Biochemist: This site sets a mixed chemical problem. Greasy side chains line a helical surface, with acids and arginines scattered among them, so a binder has to bury oil without stranding charge. The target is an Hpt domain-containing protein from Jhaorihella thermophila; such domains typically relay phosphate in bacterial signalling. The binder is a 67-residue minibinder.
Target sequence: MDMNLGSDFAEKLRAMSADFAATLSDRRDHAEALMGRIGDGRDMEDAVREIGMLAHKLRGTAPTFGFADLGACATELEFSVQQVLDPEAAVDESVERFVRAYRALIREIERIDASRGGGA
Starting binder, our first parent sequence: EEEEEEEDEDESERARRLSRYLGFSRRTILRLFLLVIRRKIRAYAARGSEGAEAAAAEAAEIERLLQ

Predicted structure:
């Protein structure tokens, strides 16, 4: 980047990316709470829809801040939610895809957190 | 008496298999199947499509397993 005119902008982008990454632990906890509602049988359809909304937001923001793999995971999870909610979709495939996509998203967040929090 | 080779996996076996392969709670997998099947039942009823009785039987078995 330019050392004269662009350096302040680049620092602001890095700060925004760091701020975004700092939200991921809370987003993971929110997704885990929603999955817990499903496991308990409480408002399961709403919980699935809320997981889809969480994925939609990450799909729209994560690539901008340099987290392309997280964005791809979010895209897959969002599509899997649409499939779970589509009564024409195959039952077994829909559930399997959703669970696989969910775990992939969680694992990617944990990978990002590990690379930030421990430095190690 | 042998109608199909692949129709002997029941709801319990499927949930157990997917739980093992995906590392996910069996209970949560059963709940997800129940959600998806209940949505199919609603769609069949709204359209008058066949399959509602079979889907209802499947949902009932999953409900039994969750008790």
């Amino acid at each position: 980047m330019d050392m004269n005119l662009g350096s302040d902008f680049a620092e602001k982008l890095r700060a925004m990316s760091a701020d975004f990454a700092a939200t991921l632990s809370d987003r993971r906890d929110h997704a885990e709470a929603l999955m817990g509602r499903i496991g308990d049988g409480r408002d399961m359809e709403d919980a699935v829809r809320e997981i889809g909304m969480l994925a939609h937001k990450l799909r729209g923001t994560a690539p901008t801040f340099g987290f392309a793999d997280l964005g791809a995971c979010a895209t897959e999870l969002e599509f899997s939610v649409q499939q779970v909610l589509d009564p024409e979709a195959a039952v077994d495939e829909s559930v399997e895809r959703f669970v696989r996509a969910y775990r992939a998203l969680i694992r990617e967040i944990e990978r990002i957190d590990a690379s930030r929090g421990g430095g190690a | 008496e042998e109608e199909e080779e692949e129709e002997d996996e029941d709801e319990s076996e499927r949930a157990r298999r997917l739980s093992r392969y995906l590392g996910f709670s069996r209970r949560t997998i059963l709940r997800l199947f129940l959600l998806v099947i209940r949505r199919k039942i609603r769609a069949y009823a709204a359209r008058g499509s066949e399959g509602a009785e079979a889907a209802a039987a499947e949902a009932a078995e999953i409900e039994r397993l969750l008790q």

Structural biologist: One caution first: the structures and the shifts in binding discussed here are all computed, and nobody has measured them. On the target, the greasy part includes Ile38, Val84, Val91, Val95, Phe98 and Val99. Around it sit the acids Asp40, Glu45, Glu88, Asp92 and Glu96, and the basic residues Arg49, Arg100 and Arg103. The binder meets them mostly with its helices 1 and 2.

Biochemist: Take L32K + R39I, both in binder helix 2. Leu32 sits against the target's Ile38, Val95 and Phe98. Arg39 forms a salt bridge with Glu45 and hydrogen-bonds to the backbone of Leu85, though Arg49 is close by. What happens?

Structural biologist: By the model, this mutant is far less likely to bind. No trustworthy bound structure comes out, so there are no new contacts to read. A likely reason is that Lys32 brings charge to a greasy spot while Ile39 gives up the charge that pairs with Glu45. The two effects can't be separated here.

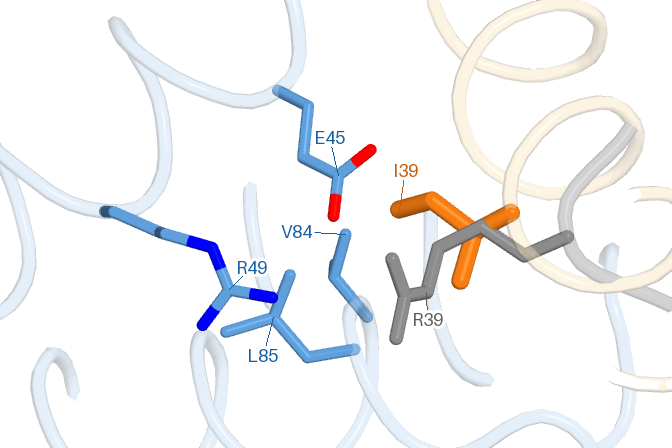
Close-up of R39I, with the old side chain in gray, the new one in orange and target residues Glu45, Arg49, Val84 and Leu85 in blue. The close-ups each come from a single predicted structure, whose polar contacts are dashed; only those that persist from model to model count as bonds in the text.

Biochemist: Against the same parent sequence, L22I + R31E. Leu22, in helix 1, touches Val99 and Arg100, and its backbone hydrogen-bonds to Arg103. Arg31, in helix 2, lies along Ile38, Gly39, Gly41 and Met44.

Structural biologist: It is much less likely to bind, by the model, so the parent sequence stays. Ile22 keeps only the backbone hydrogen bond, while Glu31 keeps all its neighbors. Contact alone therefore doesn't condemn Glu31; its negative charge near the target's Asp40 may.

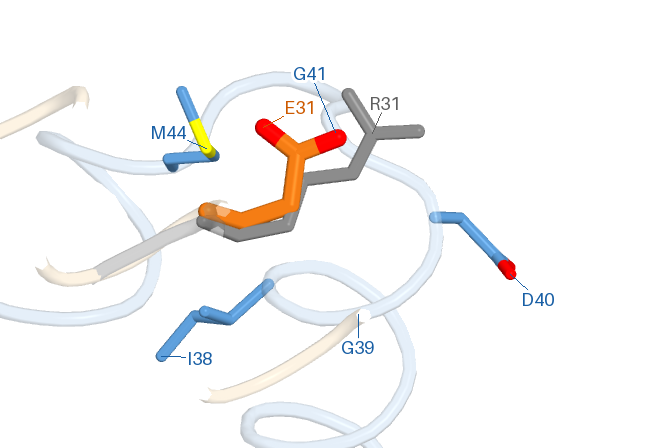
Close-up of R31E, with target residues Ile38, Gly39, Asp40, Gly41 and Met44 drawn.

Biochemist: Now R27F + L32M in helix 2. Arg27 only grazes Gly39, and Leu32 fills the same greasy spot as before. Methionine is greasy too.

Structural biologist: Even so, the model makes this mutant far less likely to bind, and the parent sequence is unchanged. Met32 keeps its old partners and adds Val48 and Val84, while Phe27 finds no lasting partner. Nearby, Thr28 swaps Met35 for Gly39. These contacts don't explain so large a drop.

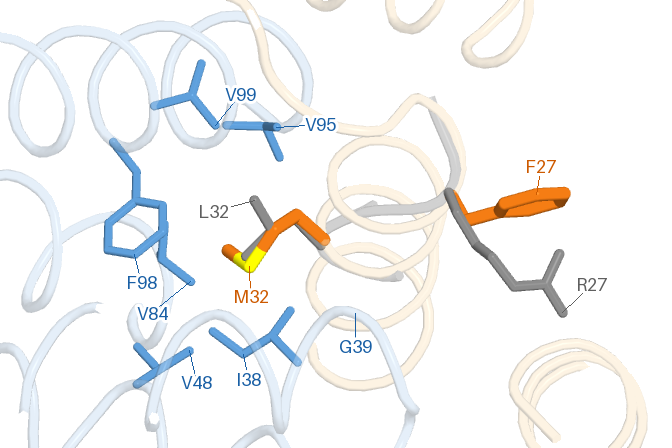
Close-up of L32M and R27F, with target residues Ile38, Gly39, Val48, Val84, Val95, Phe98 and Val99 drawn.

Biochemist: What of L35Y + R38L, also in helix 2? Leu35 rests on Met44 and Glu45; Arg38 merely brushes Met44.

Structural biologist: Less likely to bind, by the model, though the loss is smaller than the ones before. The parent sequence holds. Tyr35 gains Val84 and Leu85, but Leu38 touches nothing steadily, and the binder's Arg42 loses its salt bridge with Glu45. Perhaps the larger Tyr35 disturbs its surroundings, but the pairing leaves that open.

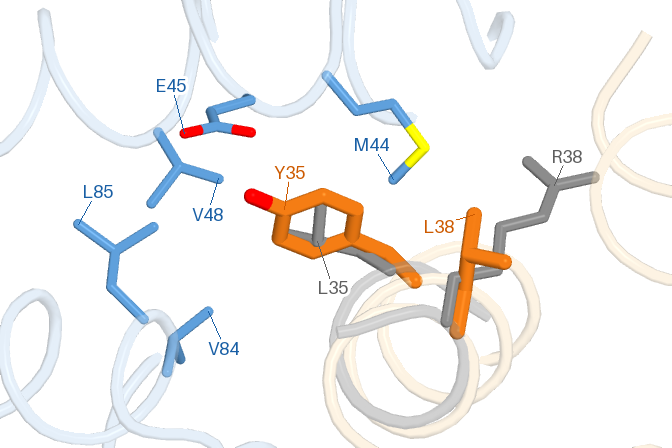
Close-up of L35Y and R38L, with target residues Met44, Glu45, Val48, Val84 and Leu85 drawn.

Biochemist: Next, L18Y + K40W. Leu18, in helix 1, sits on Glu96. Lys40, in helix 2, hydrogen-bonds to the backbone of Pro87 and Ala89 and lies against Pro87 and Val91.

Structural biologist: The model rates this mutant far less likely to bind, so we keep the parent sequence. Tyr18 still meets Glu96, but Trp40 has only fleeting contact with Pro87 and Ala89, and its hydrogen bonds are gone. A bulky aromatic is probably a poor stand-in for a slim, charged lysine here, though Tyr18 may share the blame.

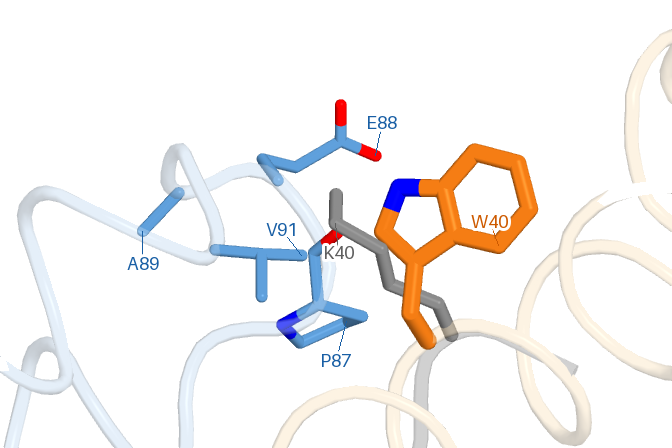
Close-up of K40W, with target residues Pro87, Glu88, Ala89 and Val91 drawn.

Biochemist: Then T28I + R39K in helix 2. Thr28 touches Met35, and Arg39 has the Glu45 salt bridge and the Leu85 backbone hydrogen bond.

Structural biologist: This one is about as likely to bind as the parent sequence, by the model, so it isn't carried forward. Ile28 still touches Met35. Lys39 keeps the salt bridge and its contact with Leu85 but drops the hydrogen bond. Keeping the positive charge opposite Glu45 may be what matters most.

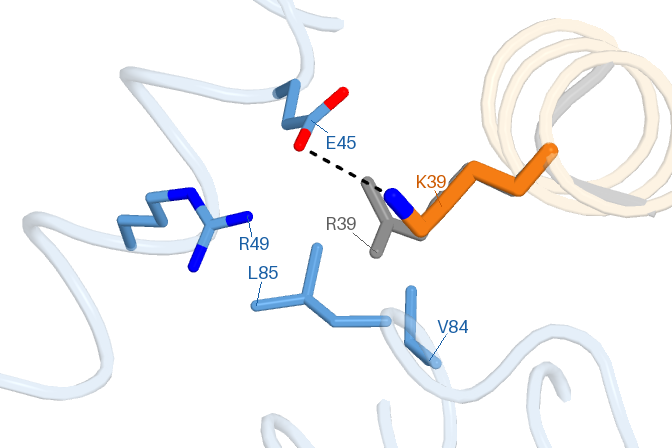
Close-up of R39K, with target residues Glu45, Arg49, Val84 and Leu85 drawn.

Biochemist: How about R17Y + R27Y? Arg17, in helix 1, has no steady partner on the target, and Arg27 just grazes Gly39.

Structural biologist: Despite those thin contacts, the mutant is far less likely to bind, by the model, and the parent sequence stands. Tyr17 skims Arg100, and Tyr27 does no more than Arg27 did. The contacts don't account for the result; losing two positive charges beside a site with several acids is one possibility.

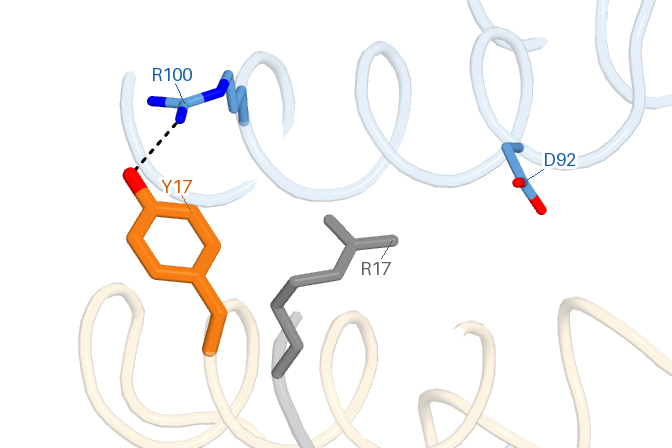
Close-up of R17Y, with target residues Asp92 and Arg100 drawn.

Biochemist: Glu31 returns with a different partner: R31E + R38Q. The old Arg31 covers Ile38, Gly39, Gly41 and Met44, and Arg38 brushes Met44.

Structural biologist: Again the model finds it far less likely to bind, and the parent sequence remains. Glu31 keeps Ile38, Gly41 and Met44, while Gln38 has no steady contact. With two different partners, Glu31 goes along with a large loss, which fits a charge clash near Asp40.

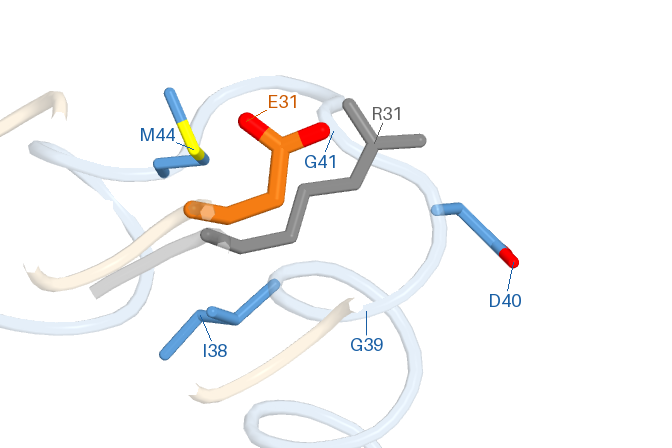
Close-up of R31E, with target residues Ile38, Gly39, Asp40, Gly41 and Met44 drawn.

Biochemist: Consider R39E + R47K in helix 2. Arg39 pairs with Glu45, and Arg47 forms a salt bridge with Glu88.

Structural biologist: Binding becomes far less likely, by the model, so the parent sequence is still the original. Lys47 preserves its salt bridge. Glu39 now faces Glu45, like charge against like, and loses Leu85. That repulsion is the likelier culprit.

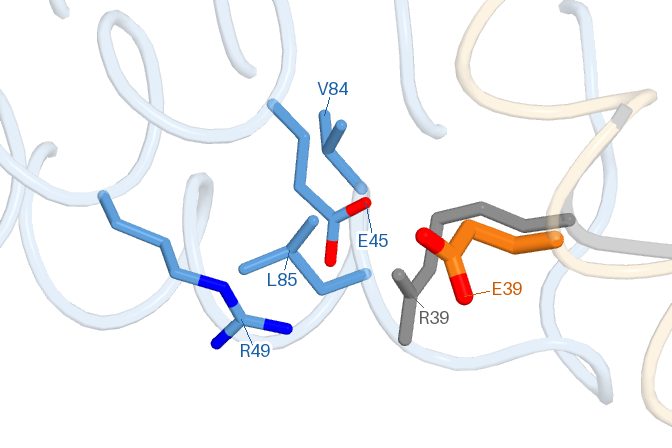
Close-up of R39E, with target residues Glu45, Arg49, Val84 and Leu85 drawn.

Biochemist: Now L22T + V36M. Leu22 touches Val99 and Arg100 and has its backbone hydrogen bond to Arg103. Val36, in helix 2, sits on Val84 and Val91.

Structural biologist: This mutant is more likely to bind, by the model, and becomes the new parent sequence. Met36 keeps both valines and adds Ala89 and Ser94; Thr22 keeps Val99 and the backbone hydrogen bond but lets go of Arg100. The longer, greasy methionine plausibly covers more of the surface, though the share due to Thr22 is unknown.

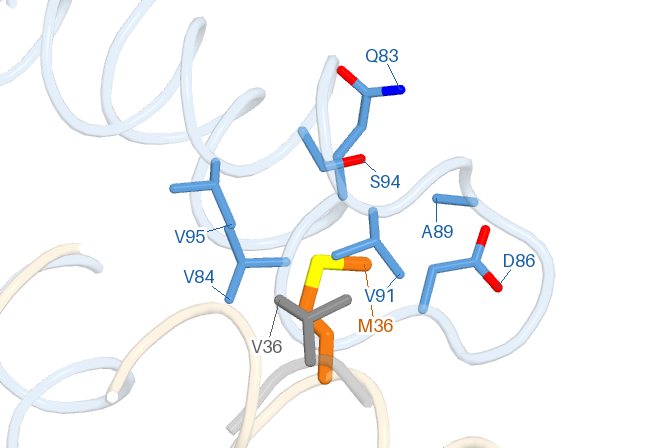
Close-up of V36M, with target residues Gln83, Val84, Asp86, Ala89, Val91, Ser94 and Val95 drawn.

Biochemist: On that new parent sequence, L18D + T28P. Leu18 now touches Val95 and Glu96, and Thr28 grazes Met35, Ile38 and Gly39.

Structural biologist: Far less likely to bind, by the model; the parent sequence with Thr22 and Met36 stays. Asp18 has no steady contact, the binder's Arg14 loses its salt bridge with Asp92, and Pro28 sits on Met35 and Gly39. An acid near Glu96 and a proline within a helix are both plausible faults.

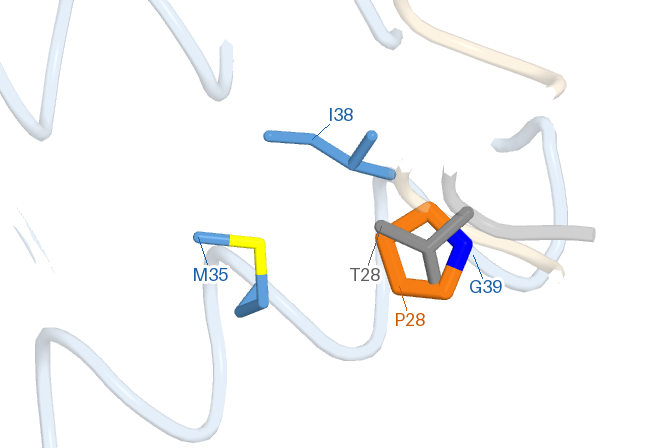
Close-up of T28P, with target residues Met35, Ile38 and Gly39 drawn.

Biochemist: Y21A + F33M trims two aromatics. Tyr21, in helix 1, skims Arg100 and Arg103. Phe33, in helix 2, sits on Val91, Asp92 and Val95.

Structural biologist: The model makes it more likely to bind, so this is the parent sequence from here on. Ala21 only skims Arg100, and Met33 retains just Val91. Elsewhere, the binder's Arg17 gains a salt bridge with Asp92, and Leu18 touches Asp92 too. Those gains may help, but neither change can be credited alone.

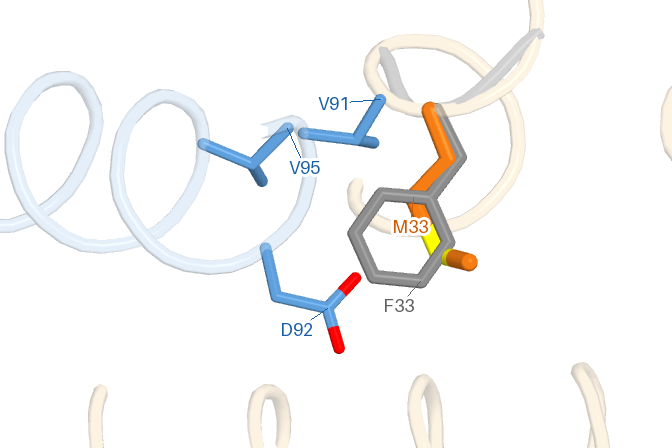
Close-up of F33M, with target residues Val91, Asp92 and Val95 drawn.

Biochemist: Against this parent sequence, E3A + L35I. Glu3 is in a loop away from the target; Leu35 lies on Met44 and Glu45.

Structural biologist: No real shift: it is about equally likely to bind, by the model, and the parent sequence is kept. Ala3 still touches nothing, and Ile35 holds the same two residues. Isoleucine is similar to leucine in size and greasiness, which fits.

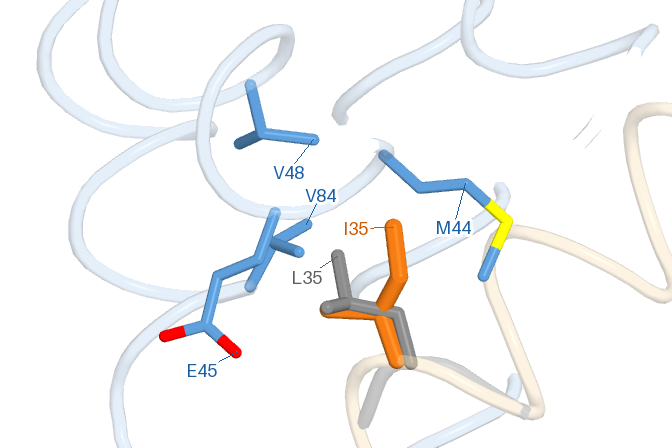
Close-up of L35I, with target residues Met44, Glu45, Val48 and Val84 drawn.

Biochemist: The same L35I, now with E7V, another loop position without a target contact?

Structural biologist: The likelihood of binding barely moves, by the model, and the parent sequence stays. Val7 has no partner, and Ile35 again keeps Met44 and Glu45, as expected for so similar a side chain.

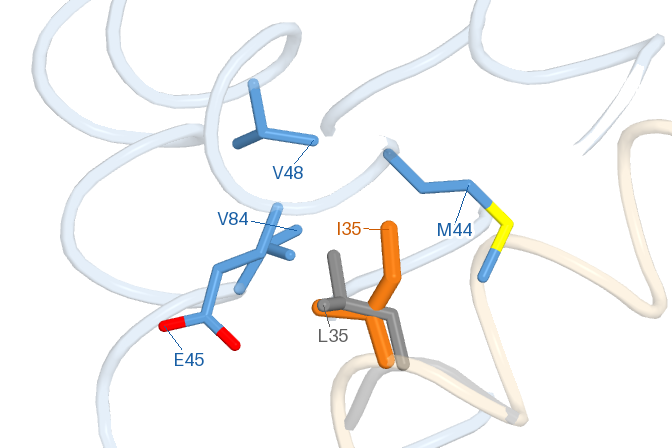
Close-up of L35I, here made together with E7V, with target residues Met44, Glu45, Val48 and Val84 drawn.

Biochemist: F24E + I62L looks bolder. Phe24, in the loop between helices 1 and 2, touches Met35, Val99, Tyr102 and Arg103. Ile62, in helix 3, is off the interface.

Structural biologist: It comes out about as likely to bind as the parent sequence, by the model, and is not carried forward. Glu24 gives up Met35 and Tyr102 but keeps Val99 and forms a salt bridge with Arg103. That charge pairing may pay for the lost greasy contact. Leu62 stays clear of the target.

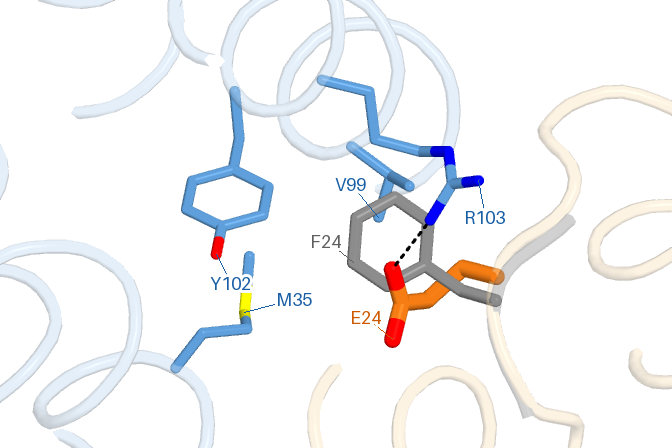
Close-up of F24E, with target residues Met35, Val99, Tyr102 and Arg103 drawn.

Biochemist: What about R14E + L32K? Arg14, in helix 1, has its salt bridge with Asp92, and Leu32 sits among Ile38, Val95 and Phe98.

Structural biologist: The mutant is far less likely to bind, by the model, and the parent sequence holds. Its bound structure can't be trusted, so new contacts stay unknown. Glu14 would put an acid near Asp92, and Lys32 a charge among greasy residues; either could hurt.

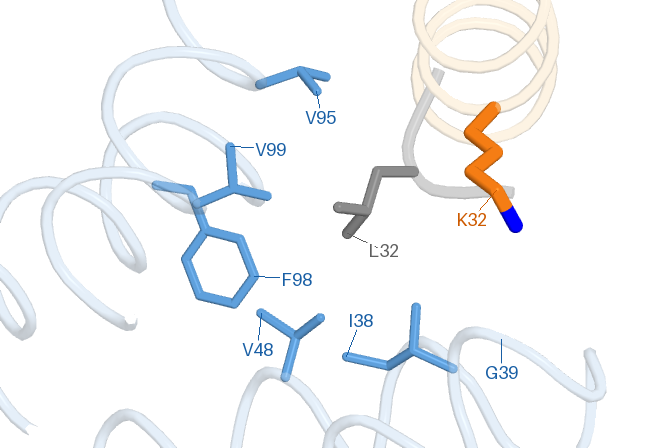
Close-up of L32K laid onto the earlier design's pose, with target residues Ile38, Gly39, Val48, Val95, Phe98 and Val99 drawn.

Biochemist: And R31N + L35I? Arg31 covers Ile38, Gly39, Gly41 and Met44; Leu35 sits on Met44 and Glu45.

Structural biologist: About as likely to bind, by the model, so the parent sequence is unchanged. Asn31 hydrogen-bonds to the backbone of Ile38 and Gly39 and still touches Ile38 and Met44, while Ile35 keeps its contacts. A neutral polar side chain seems acceptable where the acid was not.

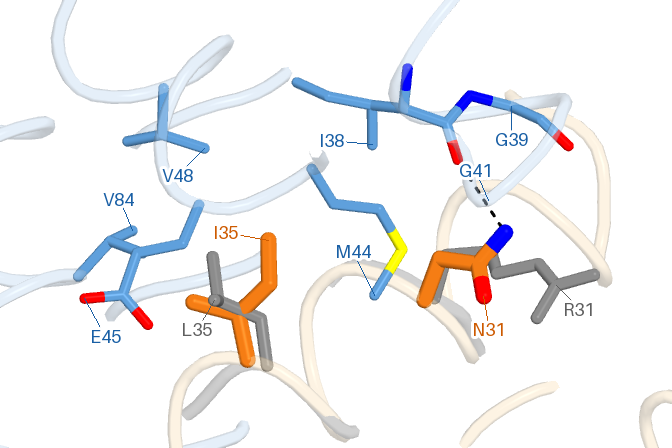
Close-up of R31N and L35I, with target residues Ile38, Gly39, Gly41, Met44, Glu45, Val48 and Val84 drawn.

Biochemist: So which sequence stands at the end?

Structural biologist: The one carrying Y21A + L22T + F33M + V36M, which the model rates more likely to bind than the starting binder.
Final binder: EEEEEEEDEDESERARRLSRATGFSRRTILRLMLLMIRRKIRAYAARGSEGAEAAAAEAAEIERLLQ

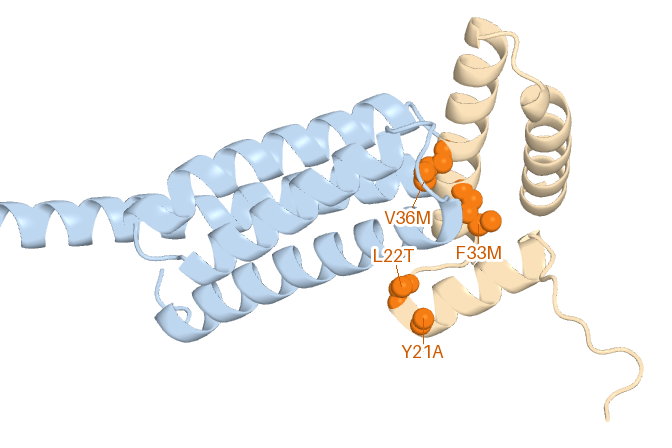
The whole final complex, with the target in pale blue, the binder in pale orange and the side chains that differ from the start as orange spheres.

Biochemist: What does this target want from a binder?

Structural biologist: The predictions favor a greasy core in helix 2, ringed by well-placed positive charge. At 32, leucine is the safe choice: lysine appears in two badly weakened mutants and methionine in one, always with another change. At 35, leucine and isoleucine look interchangeable. Methionine at 36 belongs to a favorable pair and reaches more of the target.

Biochemist: And the charges?

Structural biologist: Position 39 wants arginine or lysine opposite Glu45, not glutamate. Position 31 accepts arginine or asparagine, but glutamate fares badly both times. Keeping Arg14 near Asp92, Lys40 by Pro87 and a basic residue at 47 opposite Glu88 is sensible, though no change there was tested alone. At 24, either phenylalanine or glutamate seems to serve, since Arg103 can pair with the acid.

Biochemist: What should a designer avoid?

Structural biologist: Above all, acids facing the target's acids, and charge buried at 32. More tentatively, avoid aromatics at 27, replacements for Leu18 and proline at 28, because each appears only in mutants with other changes. And contact isn't everything: Met32 and Tyr35 both touch more of the target, yet their mutants are predicted to bind less well.